An arginine with a phenylalanine and small polar residues for neighbors marked the binding site on the target, a DUF3010 family protein from Pseudomonadota. Several lysines and a few acidic residues lay around it.

Target sequence: MAERWLGLTASKEAVVVVDATIPDDDGPILINADDTWRVQKGDRPAAYNVLHQQCADYVRENGIDSVVVKASAVAGKGSATLGFLLSAEVRGVVLAAAASQCPVKALSKAVISKTYGDRKVDEYVADDAFWAAQTTGGNLRKLSREAAMLLIAARNA

Starting minibinder: MNEEIIEIIAEMLKDYMGKDLEEAKEKLRKLAEKAPNATLEELLELVDDEQFYDAFEDAIYYLKKRQ

Folding the sequences together gives this model.
Amino acid sequence: MAERWLGLTASKEAVVVVDATIPDDDGPILINADDTWRVQKGDRPAAYNVLHQQCADYVRENGIDSVVVKASAVAGKGSATLGFLLSAEVRGVVLAAAASQCPVKALSKAVISKTYGDRKVDEYVADDAFWAAQTTGGNLRKLSREAAMLLIAARNA
Amino acid sequence: MNEEIIEIIAEMLKDYMGKDLEEAKEKLRKLAEKAPNATLEELLELVDDEQFYDAFEDAIYYLKKRQ
């Protein structure tokens, strides 16, 4: 049975969102939407409340079966910076919102990189032929390829 | 980090970041200005954005592999 998944990558100011239908076979994933959910400026707690509602509504209203989020990059870093901490807050908001509606998993850069052998994520992102072969349907921005790669990695897990 | 190295690294990471070459170079110049005498690994630890961190980490890996 084909399923509809979201791939999410969070930053301190935004969440990149790729919505795709995952076929039952190894065929290309069908891109339904590629969007950016921005963290509203100003009152940050209120902005998080809006983002939480936006994510939960999207997952429910579009019948999303599973959400895959990019895990934090912190593992190798000596100490967290403010930017890393702020992105972790944003990631937590969308994790909680999605989990209220459907199963959620987080995948690390290392897991994504091992999807098709010893390729780094940037090799996948830069490979236009890979994306032409692995996706169909709507347009997929280059900046969204990492979020889409979460879905490809999760399908092969 | 000199301009030649900036160009090489920017070429490696621009698509990962969804940027054109000049945007990537400018980000690297700003990073290098924070610590003019830092090694690439030391500069990586100054990165304040997770996507840039991941992209720069990969670029360093490939730059070292070419040596």
């Amino acid at each position: 049975m084909a399923e509809r998944w979201l791939g999410l990558t969070a930053s301190k100011e935004a969440v990149v969102v790729v919505d795709a239908t995952i076929p039952d076979d190894d065929g290309p994933i069908l891109i339904n939407a590629d969007d950016t959910w921005r963290v509203q400026k100003g009152d940050r707690p209120a902005a998080y409340n809006v983002l939480h509602q936006q994510c939960a509504d999207y997952v429910r209203e579009n019948g999303i079966d599973s959400v895959v989020v990019k895990a934090s990059a912190v593992a190798g870093k000596g100490s967290a910076t403010l930017g890393f901490l702020l992105s972790a807050e944003v990631r937590g908001v969308v994790l909680a919102a999605a989990a209220s509606q459907c199963p959620v998993k987080a995948l690390s850069k290392a897991v994504i990189s091992k999807t098709y052998g010893d390729r780094k994520v940037d090799e996948y992102v830069a490979d236009d032929a890979f994306w032409a072969a692995q996706t169909t349907g709507g347009n997929l921005r280059k900046l969204s390829r990492e979020a889409a790669m979460l879905l490809i990695a999760a399908r092969n897990a | 980090m000199n301009e030649e190295i900036i160009e090489i690294i920017a070429e490696m990471l621009k698509d990962y970041m969804g940027k054109d070459l000049e945007e990537a170079k400018e980000k690297l110049r700003k990073l290098a200005e924070k610590a003019p005498n830092a090694t690439l690994e030391e500069l990586l630890e100054l990165v304040d954005d997770e996507q840039f961190y991941d992209a720069f980490e990969d670029a360093i890996y490939y730059l070292k592999k070419r040596q």

All structures and binding effects here were computed, not measured, and may be mistaken. Each design was built from, and compared with, the best one so far, called the template. Residue numbers above 67 belong to the target; lower ones belong to the binder unless noted.

If tested, E50M would be expected to fall far behind the starting design. Glu50, on the binder's fourth helix, had formed a salt bridge with Arg91, hydrogen-bonded to Ser72, Ser87 and the Ala73 backbone, and rested against Phe84. Methionine could not replace these polar bonds, and no reliable complex emerged.

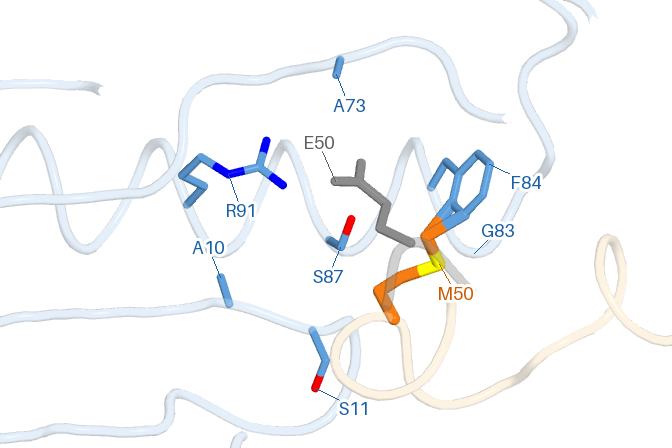
E50M near the target's Ala73, Phe84, Ser87 and Arg91, with the old side chain gray, the new one orange and target residues blue. Dashes in these pictures mark polar contacts in a single prediction; the text counts only contacts that most of the models share.

Incorporating L46M/E50L was predicted to reduce affinity sharply, and the binding mode became uncertain. Leu46, in helix 3, had only grazed Lys77, so the likelier cause was a second nonpolar side chain at position 50, facing Arg91 and the serines.

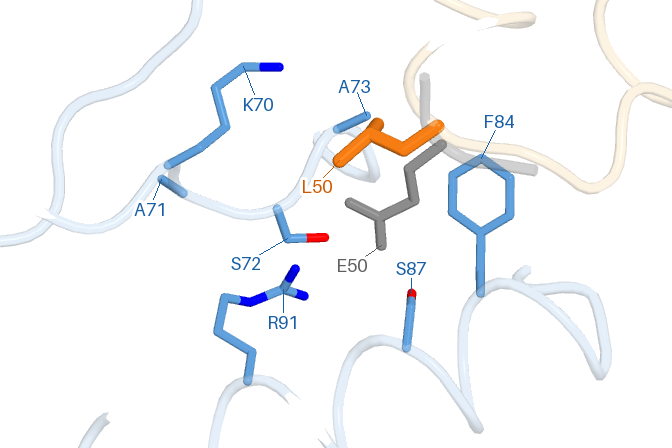
E50L, overlaid on the template's pose, with the target's Ser72, Phe84, Ser87 and Arg91.

Modeling suggested that, with I6L/E11K/M12R/D15N, the binder gained affinity. Positions 6 and 11 made no lasting target contact. Also in helix 1, Met12 had merely brushed Asp122, whereas Arg12 packed against it and formed a salt bridge. Asn15 stayed against Ala126 but gave up Asp15's salt bridge to Lys142, and Tyr62 lost its contacts with Lys120 and Glu123. The new charge pair plausibly helped, although the substitutions were not separated. This design became the template.

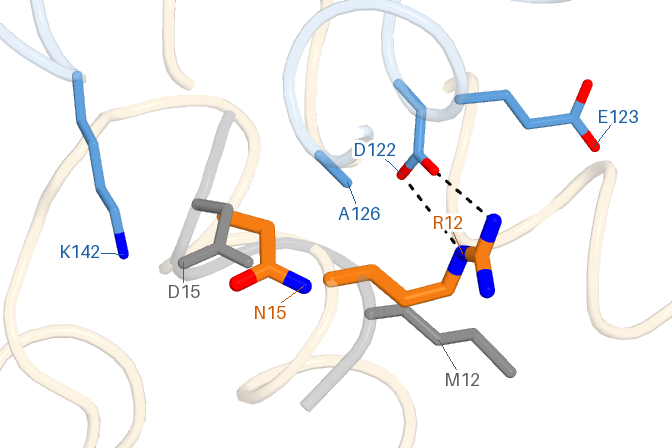
M12R and D15N with the target's Asp122, Glu123, Ala126 and Lys142.

E50Q made predicted binding much weaker. Glutamine still lay against Phe84 and hydrogen-bonded to Arg91 and the Ala71 backbone, but the salt bridge and both serine bonds were gone. Tyr53 and Asp58 also lost bonds to the target backbone. In this template, the amide apparently compensated poorly for the carboxylate.

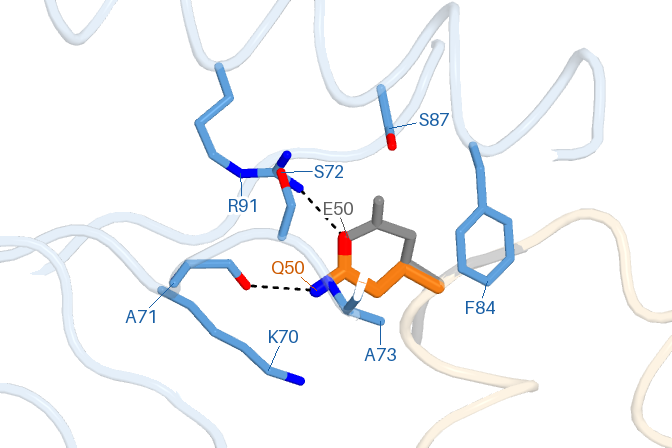
E50Q with the target's Ala71, Ser72, Phe84, Ser87 and Arg91.

Bearing E50R, the binder was predicted to bind far less strongly and found no dependable position on the target. A long, positive side chain in place of Arg91's acidic partner probably brought both repulsion and crowding.

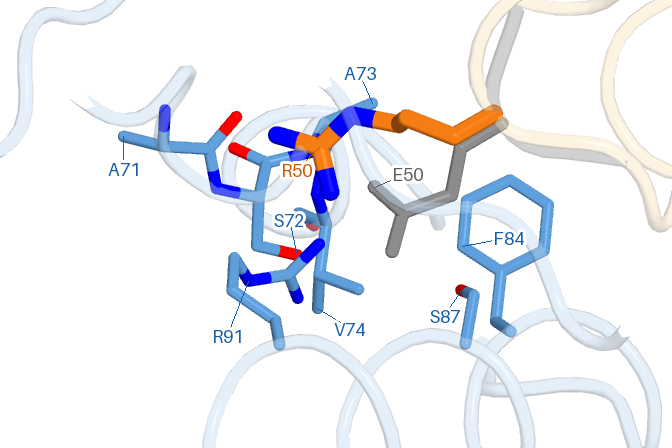
E50R, overlaid on the template's pose, with the target's Ser72, Phe84, Ser87 and Arg91.

E45V/E50M/Y53S/E57A was a heavy loser for predicted binding, with no credible complex. Glu45 had held the Lys77–Gly78 loop, Tyr53 had packed against Lys77 and Phe84, and Glu57 had paired with Lys109. E50M had been very damaging alone, so little could be learned about the other three.

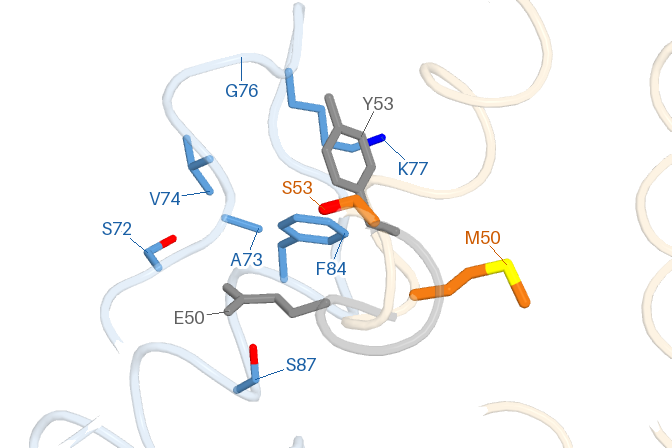
E50M and Y53S, overlaid on the template's pose, with the target's Ser72, Lys77, Phe84 and Ser87.

In a test, L46S/Y53V should come out far behind the template; the model could not place it reliably. Valine lacked the reach and hydroxyl with which Tyr53 had covered Phe84 and bonded to the Lys77 backbone. Serine at the barely contacting position 46 may also have loosened the binder's own packing.

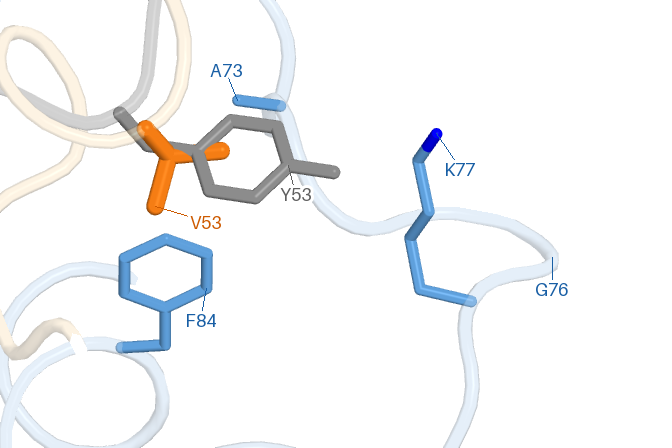
Y53V with the target's Ala73, Gly76, Lys77 and Phe84.

Introducing R12K lowered the computed affinity. Lysine kept both the packing and the salt bridge with Asp122, so the direct contacts did not explain the decline. Nearby, Asn15 shifted from Ala126 to Lys142 and Tyr16 lost touch with Val125.

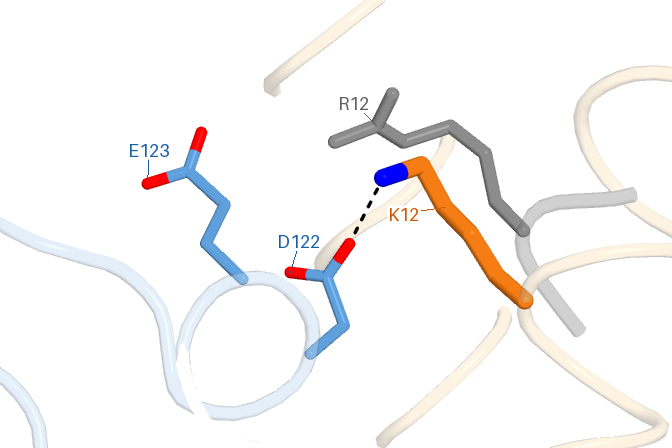
R12K with the target's Asp122 and Glu123.

Modeling indicated a large loss of affinity upon E45G/E57R, and the docking became uncertain. Glycine removed the side chain that had lain against Lys77 and may have weakened helix 3. Arg57 put a positive charge where glutamate had paired with Lys109. Either could have been responsible.

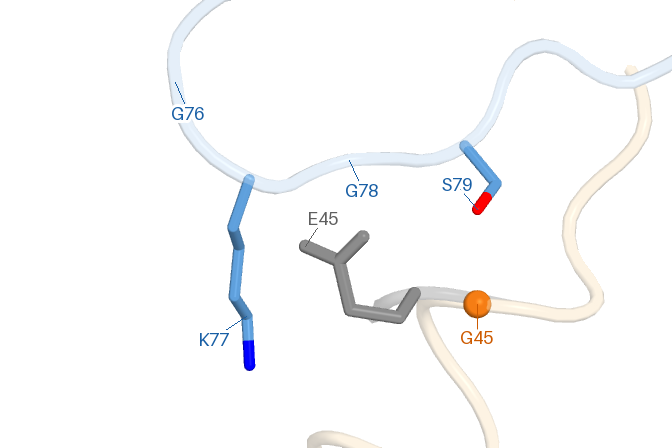
E45G with the target's Gly76, Lys77, Gly78 and Ser79.

D48F/Y61E made computed binding far weaker, leaving no trustworthy complex. Asp48, in the loop before helix 4, had hydrogen-bonded to Thr81 and the Gly83 backbone, which a phenyl ring could not do. Glu61 removed the aromatic surface that had supported Lys120.

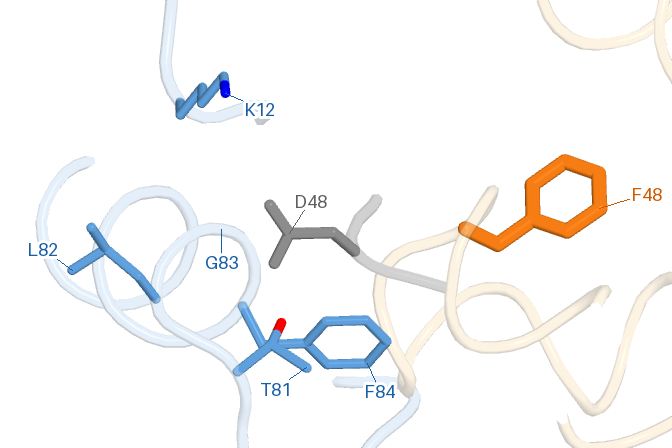
D48F, overlaid on the template's pose, with the target's Thr81, Gly83 and Phe84.

Carrying A24I/V47A, the binder was predicted to bind more strongly. Position 24, in helix 2, lay away from the interface, and loop residue 47 bonded to Lys77 through its backbone with either side chain. The effect therefore seemed indirect, perhaps an adjustment of the binder's fold. Lys19 gained a salt bridge to the target's Glu13, the Asp48 backbone bonded to Thr81, and Asn15 moved from Ala126 to Lys142, while Tyr16 and Glu45 lost some packing. This design became the template.

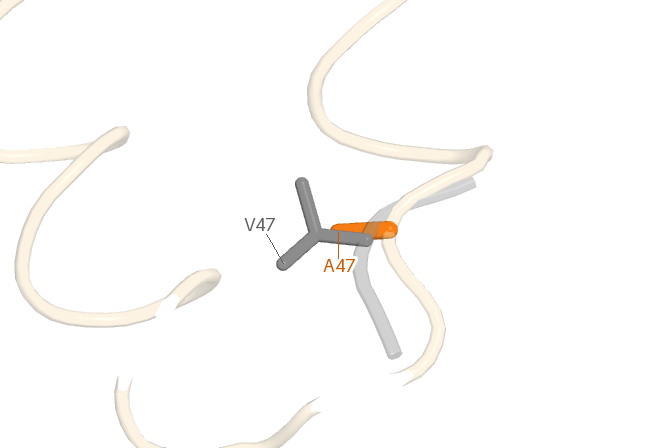
V47A, with no target residue close enough to be drawn.

M17K/G18M/L46Q/D48P counted as a large loss for predicted binding. Met18 reached Lys142, but positions 17 and 46 lost their faint contacts. Proline, which has no backbone NH, did not keep Asp48's bond to Thr81, and the Lys19 salt bridge and the bond from Ala47 to Lys77 also disappeared. Distortion of the loop around position 48 was one possible cause.

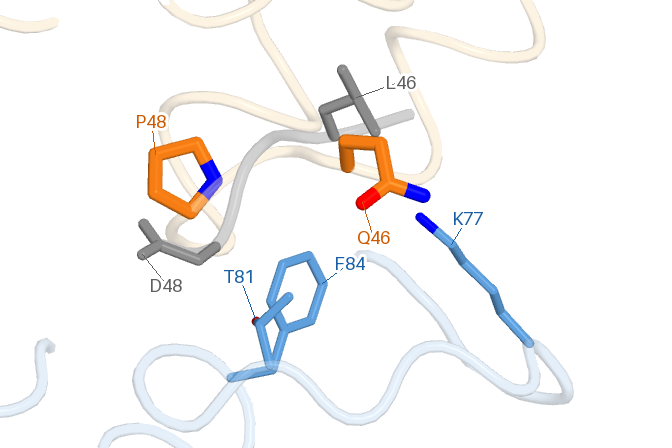
L46Q and D48P with the target's Lys77, Thr81 and Phe84.

If assayed, N15V/E45P/D54A/D58N would be expected to trail the template badly, and no convincing complex formed. Asp54 had bridged Lys70 and Lys109, while Asp58 had paired with Lys109 and bonded to the Val121–Asp122 backbone. Neutralizing both probably left these lysines short of partners, although proline in helix 3 and valine beside Lys142 may have contributed.

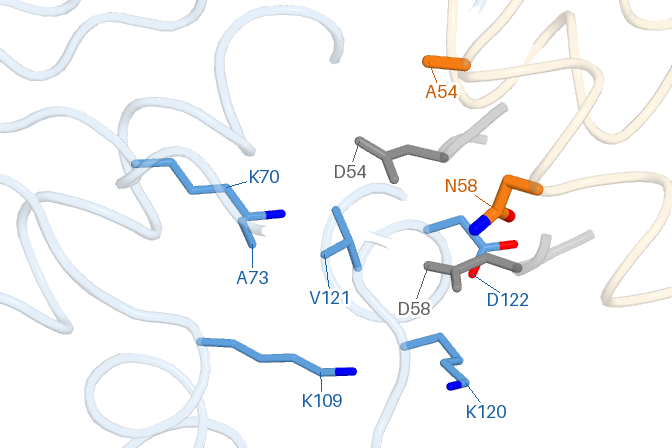
D54A and D58N with the target's Lys70, Lys109, Val121 and Asp122.

Incorporating N15D/Y16L/A47D/D49L was predicted to cut affinity severely and left the binding mode unresolved. Tyr16 had packed against Val121 and Asp122 and hydrogen-bonded to Glu146, a bond leucine could not make. Asp15 restored the starting residue, while positions 47 and 49 altered the loop facing Lys77 and Thr81. No single cause could be assigned.

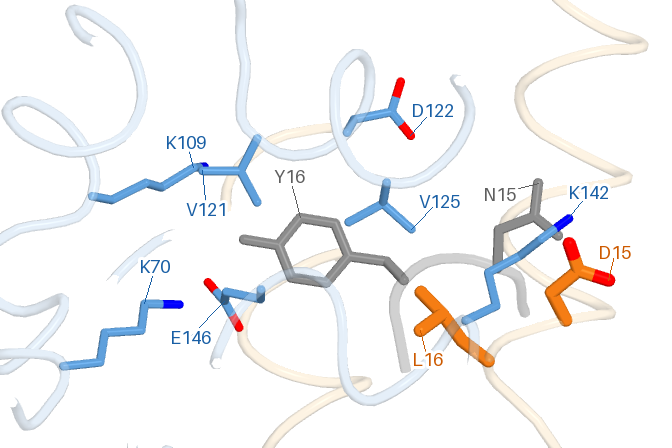
N15D and Y16L, overlaid on the template's pose, with the target's Val121, Asp122, Lys142 and Glu146.

Modeling suggested that K19F/Y61W cost the binder much of its affinity. Trp61 packed against Lys120 as tyrosine had, but Phe19 lost the salt bridge to the target's Glu13, and Asp48 rearranged its bonds. The missing charge pair was the more visible explanation.

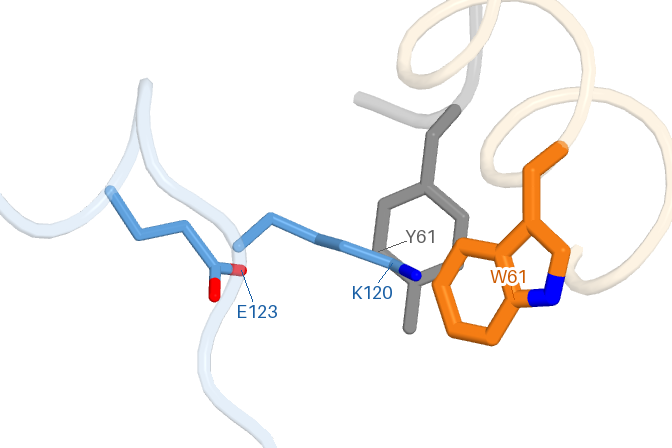
Y61W with the target's Lys120 and Glu123.

L6I/K30E/E33K/A38G made predicted binding much weaker. None of these positions touched the target steadily, yet the Lys19 salt bridge, the packing of Asn15 on Lys142 and the Asp48 backbone bond all vanished. The substitutions may have shifted the helices that presented those residues.

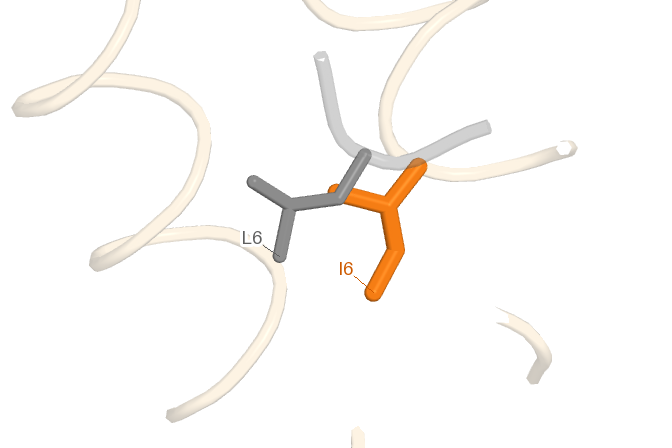
L6I, with no target residue close enough to be drawn.

With R12Q, the binder was predicted to bind far less strongly. Neutral glutamine scarcely reached Asp122 and lost the salt bridge. The same contacts at positions 15, 19 and 48 disappeared, although Tyr16 gained a bond to Lys70. Together with R12K, this suggested that both the charge and the shape of arginine mattered.

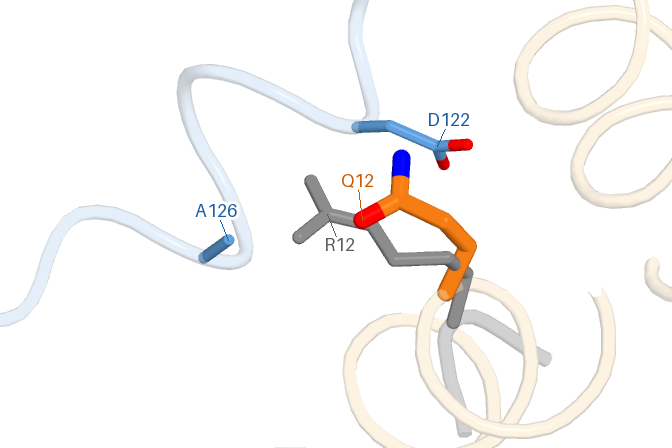
R12Q with the target's Asp122 and Ala126.

E50Q, made on the current template, was a winner for predicted binding. Glutamine again gave up the salt bridge and serine bonds, and hydrogen-bonded to Arg91 and the Ala71 backbone. This time it also kept the Ala73 backbone bond and packed against Ala73 as well as Ser72 and Phe84. Glu45 gained packing on Gly76 and Lys77, and Asp49 on Gly83, while Ala47 and Tyr53 lost contacts with Lys77. Only A24I/V47A distinguished this design from the earlier E50Q, so that pair presumably let the amide sit more favorably. This design became the template.

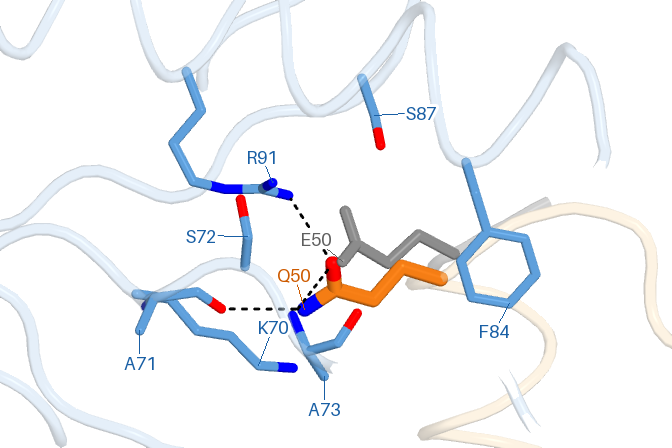
E50Q with the target's Ala71, Ser72, Ala73, Phe84 and Arg91.

If tested, D49Q should finish far behind the template, and its placement on the target was uncertain. Asp49 had packed against Gly83. The longer, neutral glutamine may have crowded this close approach or disturbed the turn into helix 4.

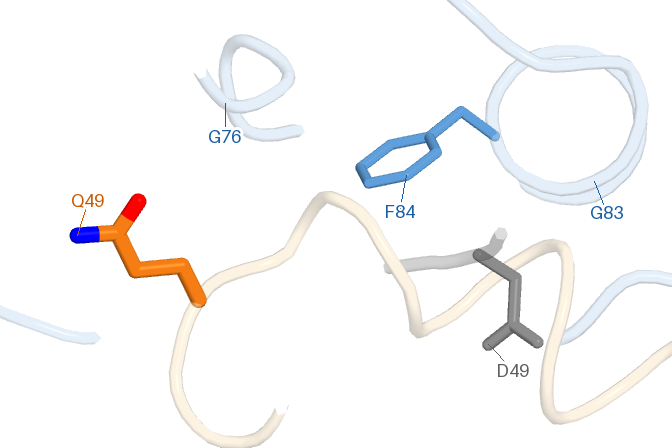
D49Q, overlaid on the template's pose, with the target's Gly76, Gly83 and Phe84.

The best design carried I6L/E11K/M12R/D15N/A24I/V47A/E50Q. It was predicted to bind far better than the starting minibinder, with a confidently modeled interface.

Final sequence: MNEEILEIIAKRLKNYMGKDLEEIKEKLRKLAEKAPNATLEELLELADDQQFYDAFEDAIYYLKKRQ

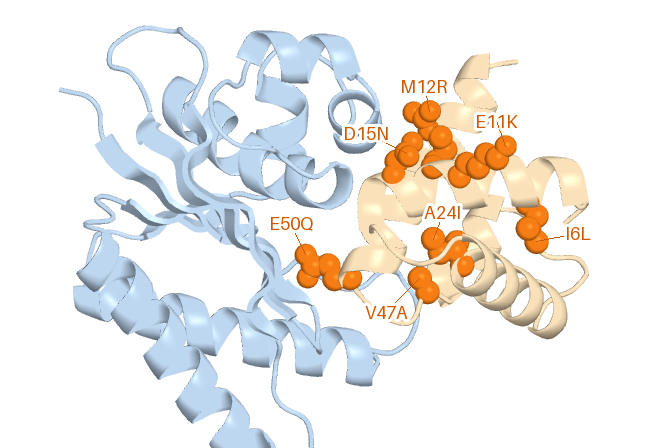
The final complex, with the target pale blue, the binder pale orange and side chains that differ from the start as orange spheres.

The predictions favored a hydrogen-bonding side chain at binder position 50, between the target's Arg91 and its Ala71–Ala73 loop. Glutamate served well and glutamine better, but only alongside A24I/V47A; nonpolar or positive residues there fared badly. They also favored arginine at 12, opposite Asp122, and Asp49 beside Gly83.

Less certainly, because these residues changed only in groups, the models favored acids at 54, 57 and 58 facing Lys70 and Lys109, Tyr53 against Phe84, Tyr16 reaching Glu146, Glu45 and Asp48 along the target's Lys77–Gly83 stretch, and Lys19 near the target's Glu13. Designs that removed these charges and rings, or put proline or glycine in or just after helix 3, all did poorly. Positions away from the interface also called for care, since changing them could reshape the predicted contacts.